Side-chain swaps in a minibinder against an ArsR-type helix-turn-helix protein

The target is an HTH arsR-type domain-containing protein, or possibly one domain of it. Its sequence is: MNDQIIRVTRALNHPIRIQILYYLNDNQKSSVNNLVKQFDVSQPAISRHLRILEEAKLVKSEQVKQERYYSLEDKHVIKILDVLRRHVNEDF

The starting design is an 85-residue minibinder: SWKALLEGKLDRAKDIYEDVGNAKTMAEFKKAFYDIQNLNEELMGISSATKGLGSPVLTGLIDDADDILDDAFVELFMKVVAANQ

A model of the two together, with the target as the first chain:
């Protein structure tokens, strides 16, 4: 099994990580502090989720002054999630 | 207490991981998948309910359970793939 496929599989298990991906798709990029406010989850938890997403190459980060900003690596993950959501709604 | 509840959820995550390791049939794979999904939802609800407490202990228990479920999900995926070859 390809290690990157394994990382993506792991990353897509958690509902919060899926919500983060859609949020970044809608908002282009976001700081860790803003994500903490948006998702009602502690800063250590958001940071852990972002690390998992980054290791899966689903998001990328850049340092701007004193803040780290996250954005989608590309939009392919959103297309995959949209297909999966359509399939689940039709088959369940 | 929240701590005792989460310790029980962590134990449940460990049980699910063991169930995935022992699973051999598609019926067992399906059960394990729903067990993972259900506990993911429970942990998300507890995380939301406890966010305002700022407790490193509670956050750690949630993270540990989440990590076990992520690993269980990967193992389940690999077993399903192997079963279809």
């Amino acid at each position: 099994m390809n290690d990157q496929i394994i990382r993506v599989t792991r990353a897509l298990n958690h509902p919060i990580r899926i919500q983060i991906l859609y949020y970044l798709n809608d908002n282009q990029k976001s700081s860790v502090n803003n994500l903490v406010k948006q998702f009602d989850v502690s800063q250590p938890a958001i940071s852990r989720h972002l690390r998992i997403l980054e290791e899966a190459k689903l998001v990328k980060s850049e340092q701007v002054k004193q803040e780290r900003y996250y954005s989608l690596e590309d939009k392919h993950v959103i297309k995959i999630l949209d297909v999966l959501r359509r399939h689940v709604n039709e088959d369940f | 207490s929240w701590k005792a509840l989460l310790e029980g959820k962590l134990d449940r995550a460990k049980d699910i991981y063991e169930d995935v390791g022992n699973a051999k049939t598609m019926a067992e794979f399906k059960k394990a998948f729903y067990d993972i999904q259900n506990l993911n939802e429970e942990l998300m609800g507890i995380s939301s309910a406890t966010k305002g407490l700022g407790s490193p202990v509670l956050t750690g228990l949630i993270d540990d359970a989440d990590d076990i479920l992520d690993d269980a999900f990967v193992e389940l995926f690999m077993k399903v793939v192997a079963a279809n070859q």

The site is largely helical. Binder helix 3 lies against target Met1, Thr9, Asn13 and a basic group made of Arg10, Arg17 and Arg48. Binder helix 2 runs past target Asn13, Pro15 and Ile16 to the loop from Asp40 to Ser42.

However believable they look, all the structures and binding effects here are computed, not measured. Each step is made on, and compared with, the best design so far, which I call the incumbent.

1. Should K51H be adopted, the target is predicted to be held about equally tightly. Binder Lys51, on helix 2, forms a salt bridge with target Asp40 and a hydrogen bond to the Val36 backbone. Histidine gives those up but hydrogen-bonds to Asp40 and still rests against the loop, which may explain the even trade. The starting design remains the incumbent.

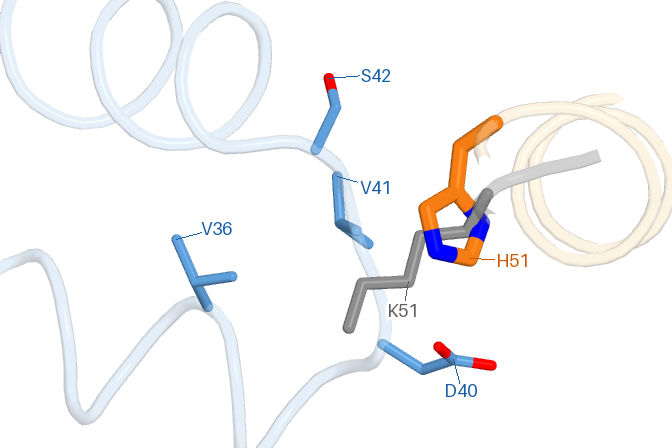
K51H, with the old side chain in gray, the new one in orange, and target Val36, Asp40, Val41 and Ser42 in blue. Dashes in these pictures mark polar contacts in a single prediction; the text follows the consensus of the predictions, so the two can differ.

2. F77K leaves the binder's modelled hold on the target far looser than the incumbent's. Binder Phe77, on helix 3, sits against target Met1 and Thr9, and with lysine there the complex cannot be placed reliably. A charged, flexible chain is presumably a poor substitute for a ring on this mostly nonpolar patch. Phe77 stays.

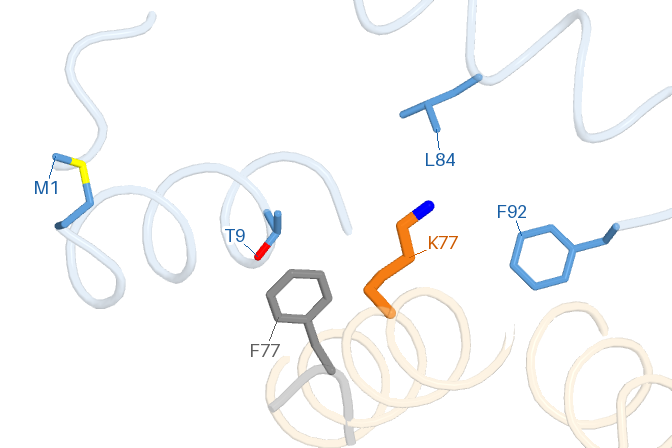
F77K beside target Met1, Thr9, Leu84 and Phe92.

3. As a result of D63S and F73L, predicted affinity drops sharply. On binder helix 3, Asp63 leans on target Arg48, while Phe73 covers target Thr9 and Asn13. The variant has no dependable bound structure, and the loss cannot be assigned to either swap alone. Neither is kept.

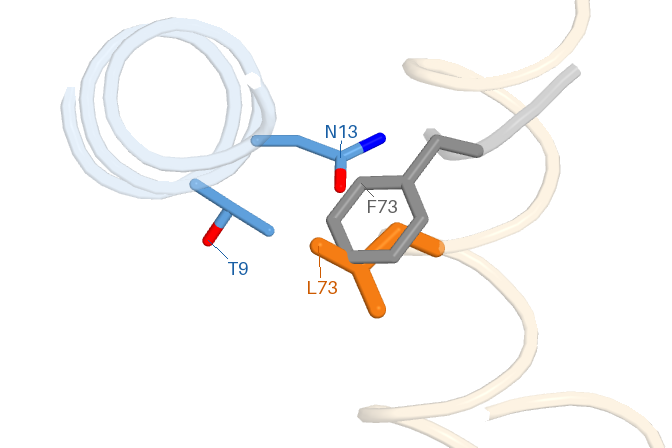
F73L with target Thr9 and Asn13.

4. Variant F73I behaves in the model as a badly compromised binder and is dropped. Position 73 changes alone here, and that is enough to leave the binding geometry uncertain. The likely reason is that short, branched isoleucine cannot reproduce the ring's broad contact with target Thr9 and Asn13.

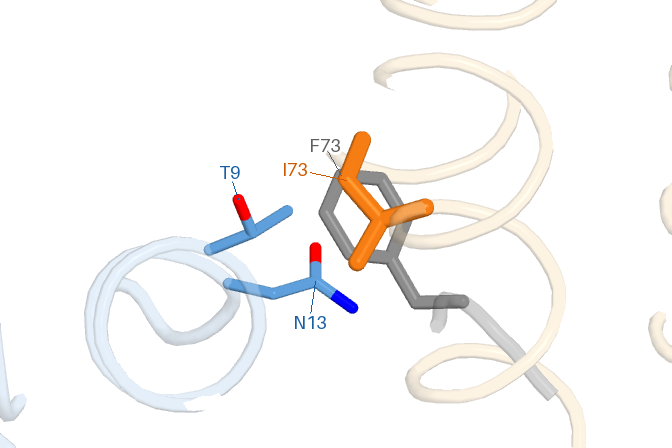
F73I next to target Thr9 and Asn13.

5. S48R with F73I probably impairs binding severely, going by the prediction. Binder Ser48, on helix 2, hydrogen-bonds to target Asp40. Arginine could in principle pair with that acid, but no trustworthy complex emerges to show it. Since F73I is already very damaging alone, this says little about S48R. Both are discarded.

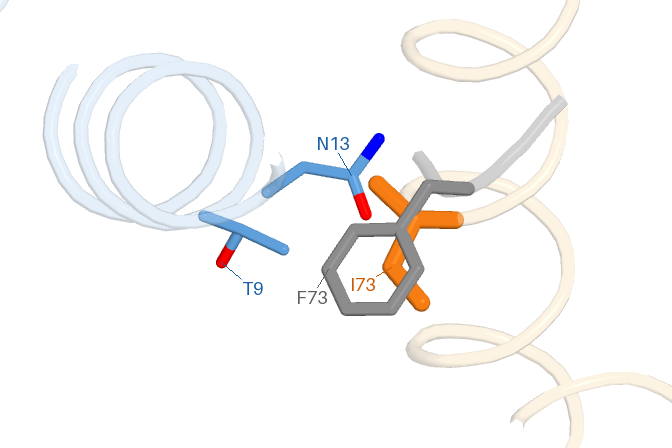
The F73I swap, shown with target Thr9 and Asn13.

6. Should D71R be adopted, the target is expected to be held far more weakly. Binder Asp71, on helix 3, forms a salt bridge with target Arg10. The variant's placement is unresolved, but reversing the charge plausibly turns that attraction into repulsion. The incumbent stands.

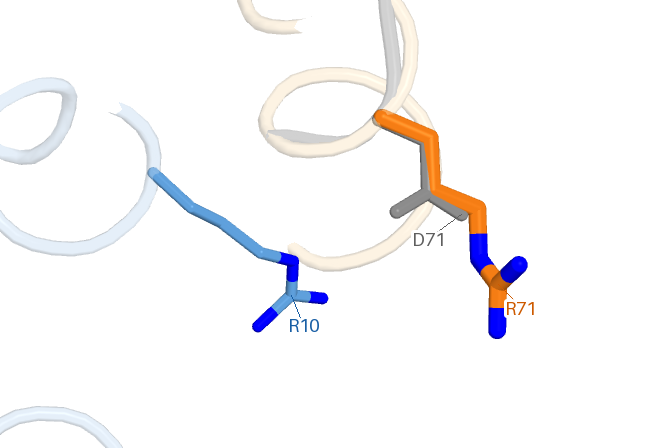
D71R near target Arg10, with the variant overlaid on the earlier design's pose.

7. F73N leaves the predicted hold much looser, so it is set aside. Asparagine offers hydrogen-bonding groups to the polar target residues Thr9 and Asn13, yet no convincing bound arrangement results. Alongside the isoleucine result, this suggests that the size and flat face of binder Phe73 are what count.

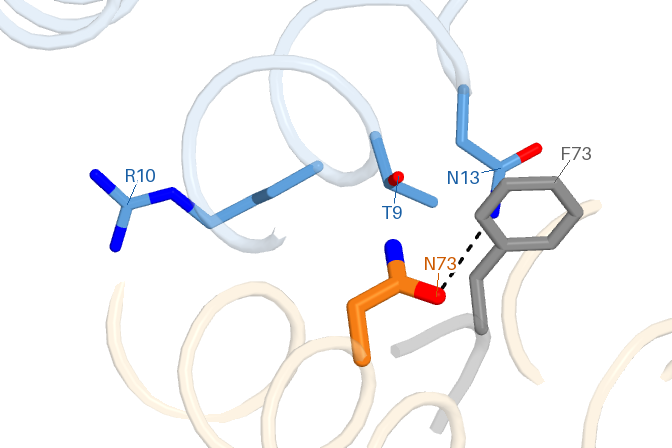
F73N among target Thr9, Arg10 and Asn13.

8. As a result of D70G, computed affinity falls steeply. Binder Asp70, on helix 3, forms salt bridges with target Arg10 and Arg17 and hydrogen-bonds to Asn13. Glycine has no side chain to do any of that and may also destabilize the helix, though the variant's structure is too uncertain to inspect. Asp70 stays.

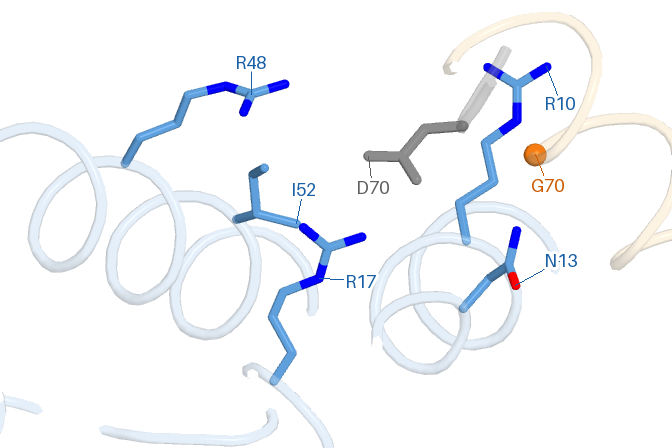
D70G with target Arg10, Asn13, Arg17, Arg48 and Ile52.

9. The variant carrying D67E and D71L is modelled as a much poorer binder. Binder Asp67, also on helix 3, pairs with target Arg10 and Arg48, and Asp71 shares Arg10. Glutamate keeps its charge on a longer arm, while leucine removes a charge altogether. Either could upset the network, and there is no reliable complex to consult. Neither goes forward.

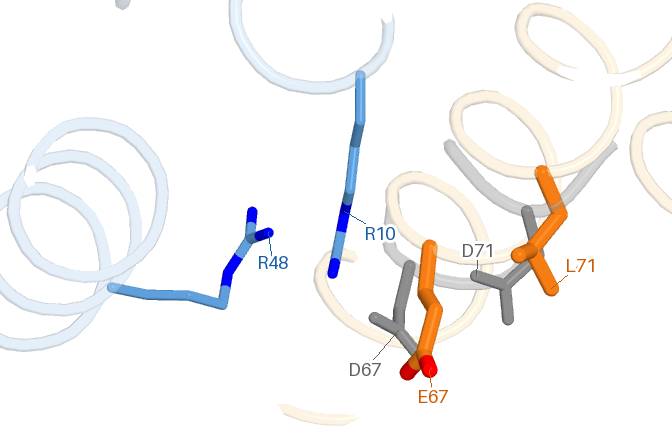
D67E and D71L beside target Arg10 and Arg48.

10. D70Q is predicted to impair binding heavily and is not kept. Glutamine can still form hydrogen bonds, but it is longer than aspartate and neutral, and the model finds no clear way to seat the binder. As glycine fares badly too, I infer that target Arg10 and Arg17 favor a negative charge here.

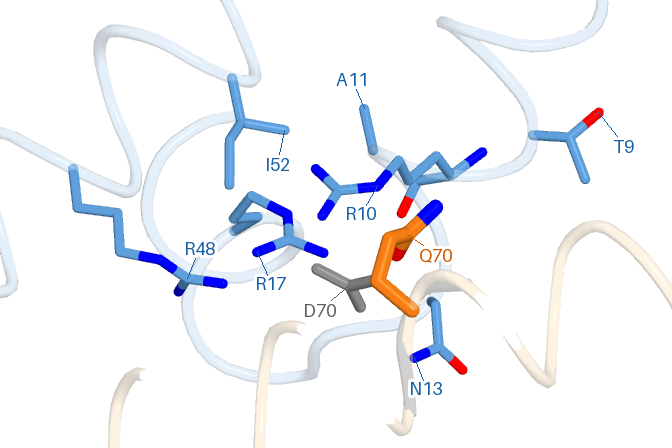
D70Q overlaid on the earlier design's pose, near target residues including Arg10, Asn13, Arg17 and Arg48.

11. Should V74W and F77L be adopted, the target is predicted to be held much more weakly. Binder Val74, on helix 3, nestles against target Arg10, where tryptophan may be too bulky. Leucine at 77 may cover target Met1 and Thr9 less well than the ring does. The bound geometry is doubtful and the effects are not separated, so both explanations are guesses. The incumbent is unchanged.

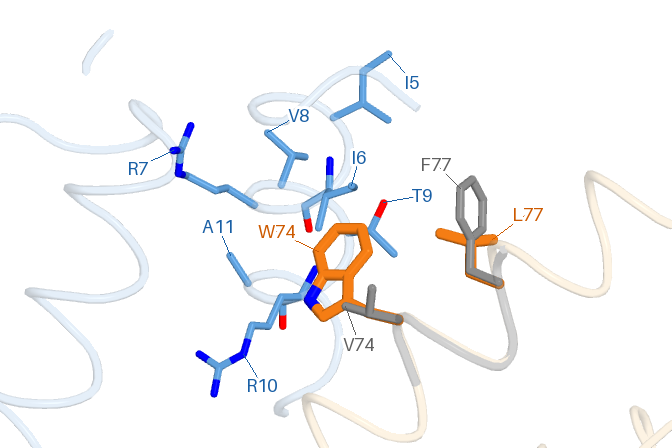
V74W and F77L overlaid on the earlier design's pose, along target Ile5 to Ala11.

12. S47D leaves the modelled hold tighter than the incumbent's. Binder Ser47, on helix 2, only grazes target Asp40 and Val41. Aspartate hydrogen-bonds to both the backbone and the side chain of target Ser42. Its carboxylate seems to reach donors that serine leaves unused, despite the target's own acid nearby. This variant becomes the incumbent.

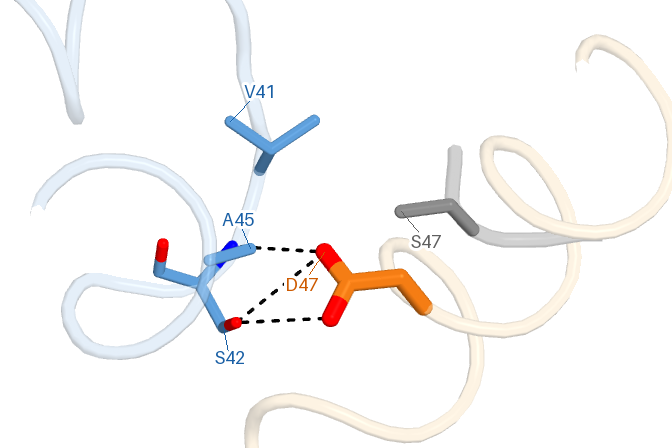
S47D with target Val41, Ser42 and Ala45.

13. As a result of K51R, predicted affinity decreases. Like binder Lys51, arginine forms a salt bridge with target Asp40 and touches Ser42, and it also lies closely against Asp40. These contacts do not explain the loss. Lys51 stays.

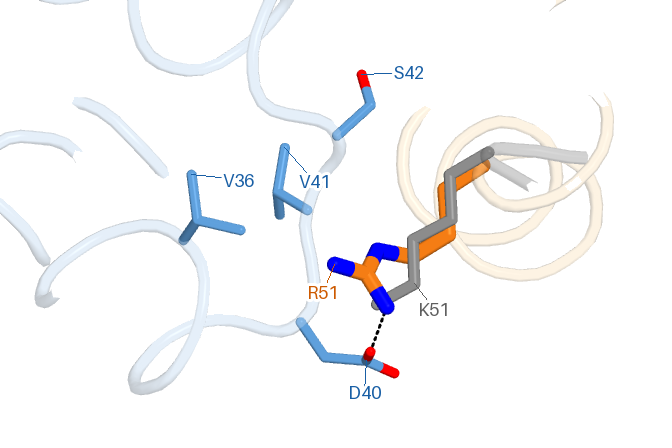
K51R beside target Val36, Asp40, Val41 and Ser42.

14. Variant D71P behaves as a far weaker binder in the calculation, with no credible placement on the target. Proline removes the salt bridge to target Arg10, as arginine does at this position. It also lacks a backbone NH and may distort binder helix 3. The swap is dropped.

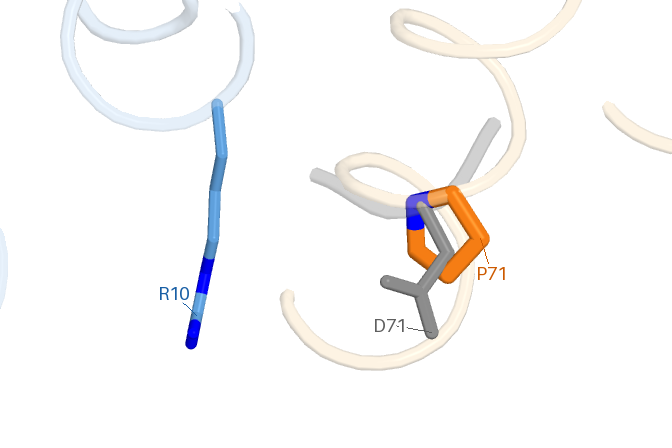
D71P next to target Arg10.

15. L69H probably impairs binding greatly, according to the model. Binder Leu69, on helix 3, only brushes target Asn13, so its direct contact hardly accounts for this, and the variant's complex is poorly defined. Leucine may support the binder's own helix packing in a way that the more polar histidine cannot. Leu69 is retained.

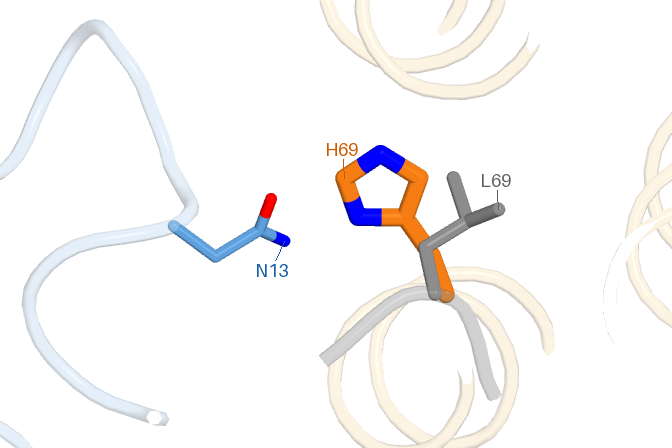
L69H near target Asn13, overlaid on the earlier design's pose.

16. Should F33L and K51E be adopted, the target is expected to be held more weakly. On binder helix 2, Phe33 touches target Phe92, whereas leucine makes no lasting contact. Glu51 still meets target Ser42 but puts a negative charge near Asp40, where lysine has a salt bridge. Hydrogen bonds from binder Gln37 to target Asn13 and from binder Asp47 to the Ser42 backbone also disappear. Repulsion and lost packing could both contribute, and neither swap is kept.

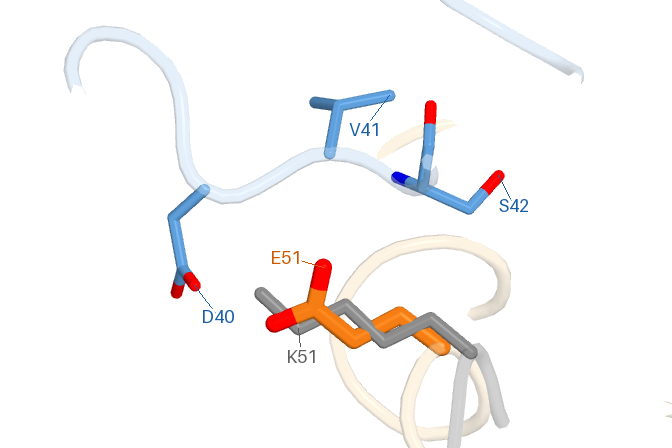
K51E with target Asp40, Val41 and Ser42.

17. Y34W leaves the computed hold about as it was. Binder Tyr34, on helix 2, has only a glancing contact with target Phe92, and tryptophan finds no consistent partner. The position appears peripheral, so a larger ring buys nothing. The incumbent keeps its tyrosine.

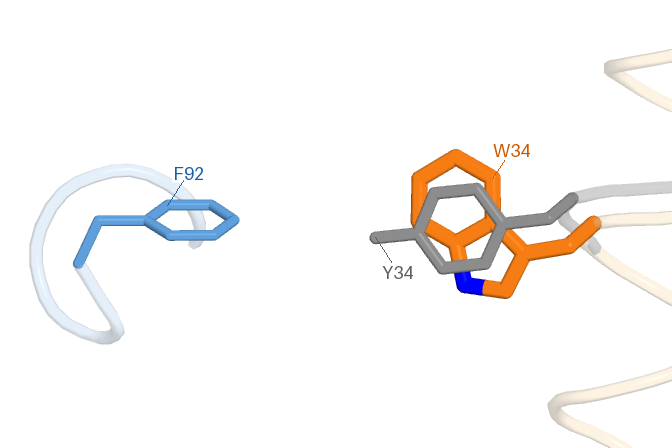
Y34W beside target Phe92.

18. As a result of N40L, predicted affinity increases greatly. Binder Asn40, on helix 2, hydrogen-bonds to target Asn13 and touches Pro15. Leucine gives up that bond and fits against target Asn13, His14 and Pro15, suggesting that nonpolar coverage is worth more here. Elsewhere, binder Thr59 meets target Pro44 and the binder's Leu69 backbone hydrogen-bonds to Asn13, while binder Ser48 loses its bond to the target's Asp40 backbone. N40L joins S47D in the incumbent.

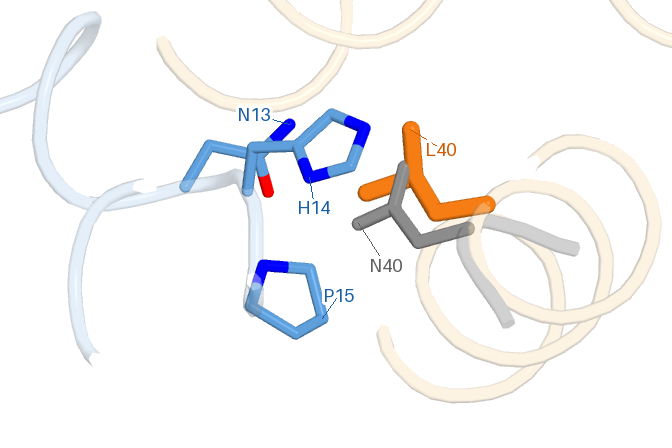
N40L with target Asn13, His14 and Pro15.

19. The variant carrying M44V and D63F is modelled as an improved binder. On binder helix 2, Met44 spans target His14, Pro15 and Ile16, while valine touches only Ile16. On helix 3, Phe63 gives up the salt bridge that Asp63 makes to target Arg48 in the incumbent, but lies across target Pro44, Ala45 and Arg48. Binder Ser48 regains its bond to the target's Asp40 backbone, and binder Thr59 leaves Pro44. The ring's wider coverage may outweigh the losses, but neither swap is tested alone. Both are carried forward.

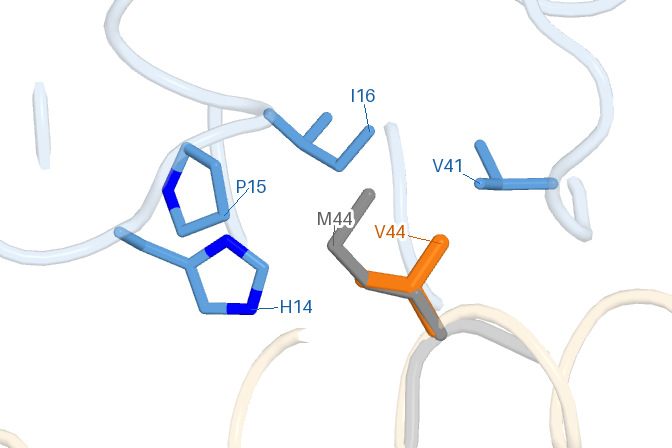
M44V among target His14, Pro15, Ile16 and Val41.

The best design overall combines N40L, M44V, S47D and D63F. It is predicted to bind far better than the start, with a confidently modelled interface. Its sequence is: SWKALLEGKLDRAKDIYEDVGNAKTMAEFKKAFYDIQNLLEELVGIDSATKGLGSPVLTGLIFDADDILDDAFVELFMKVVAANQ

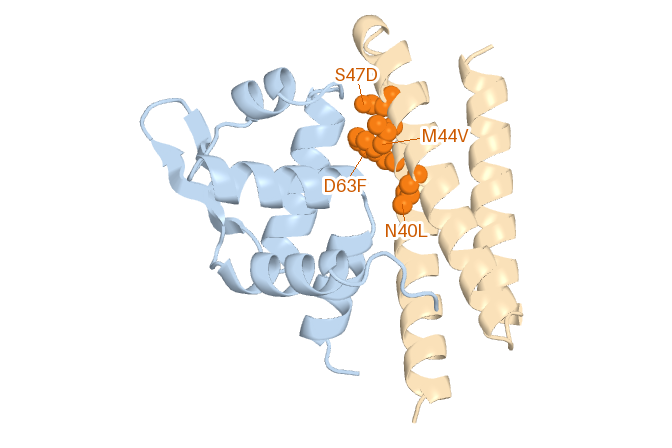
The whole final complex, with the target in pale blue, the binder in pale orange, and side chains that differ from the start as orange spheres.

For this target, the predictions favor a binder helix 3 with an acidic stretch followed by a nonpolar one. Binder Asp66, Asp67, Asp70 and Asp71 engage the target's Arg10, Arg17 and Arg48, while binder Phe73, Val74, Phe77 and Met78 cover the target from Met1 to Asn13. Single swaps give the clearest support for keeping aspartate at 70 and 71, phenylalanine at 73 and 77, and leucine at 69 despite its modest contact.

On binder helix 2, they favor leucine at 40 against target Asn13 to Pro15, and aspartate at 47 to accept hydrogen bonds from target Ser42. Lysine suits position 51 opposite target Asp40, with histidine about equal in the starting design. Valine at binder position 44 and phenylalanine at 63 are supported only as a pair.

The predictions argue against removing or reversing the charges at binder positions 70 and 71, putting glycine or proline in that stretch, and trading the rings at 73 and 77 for smaller or polar side chains. Even a conservative swap deserves checking, since arginine at 51 keeps the salt bridge and is still predicted to bind more weakly.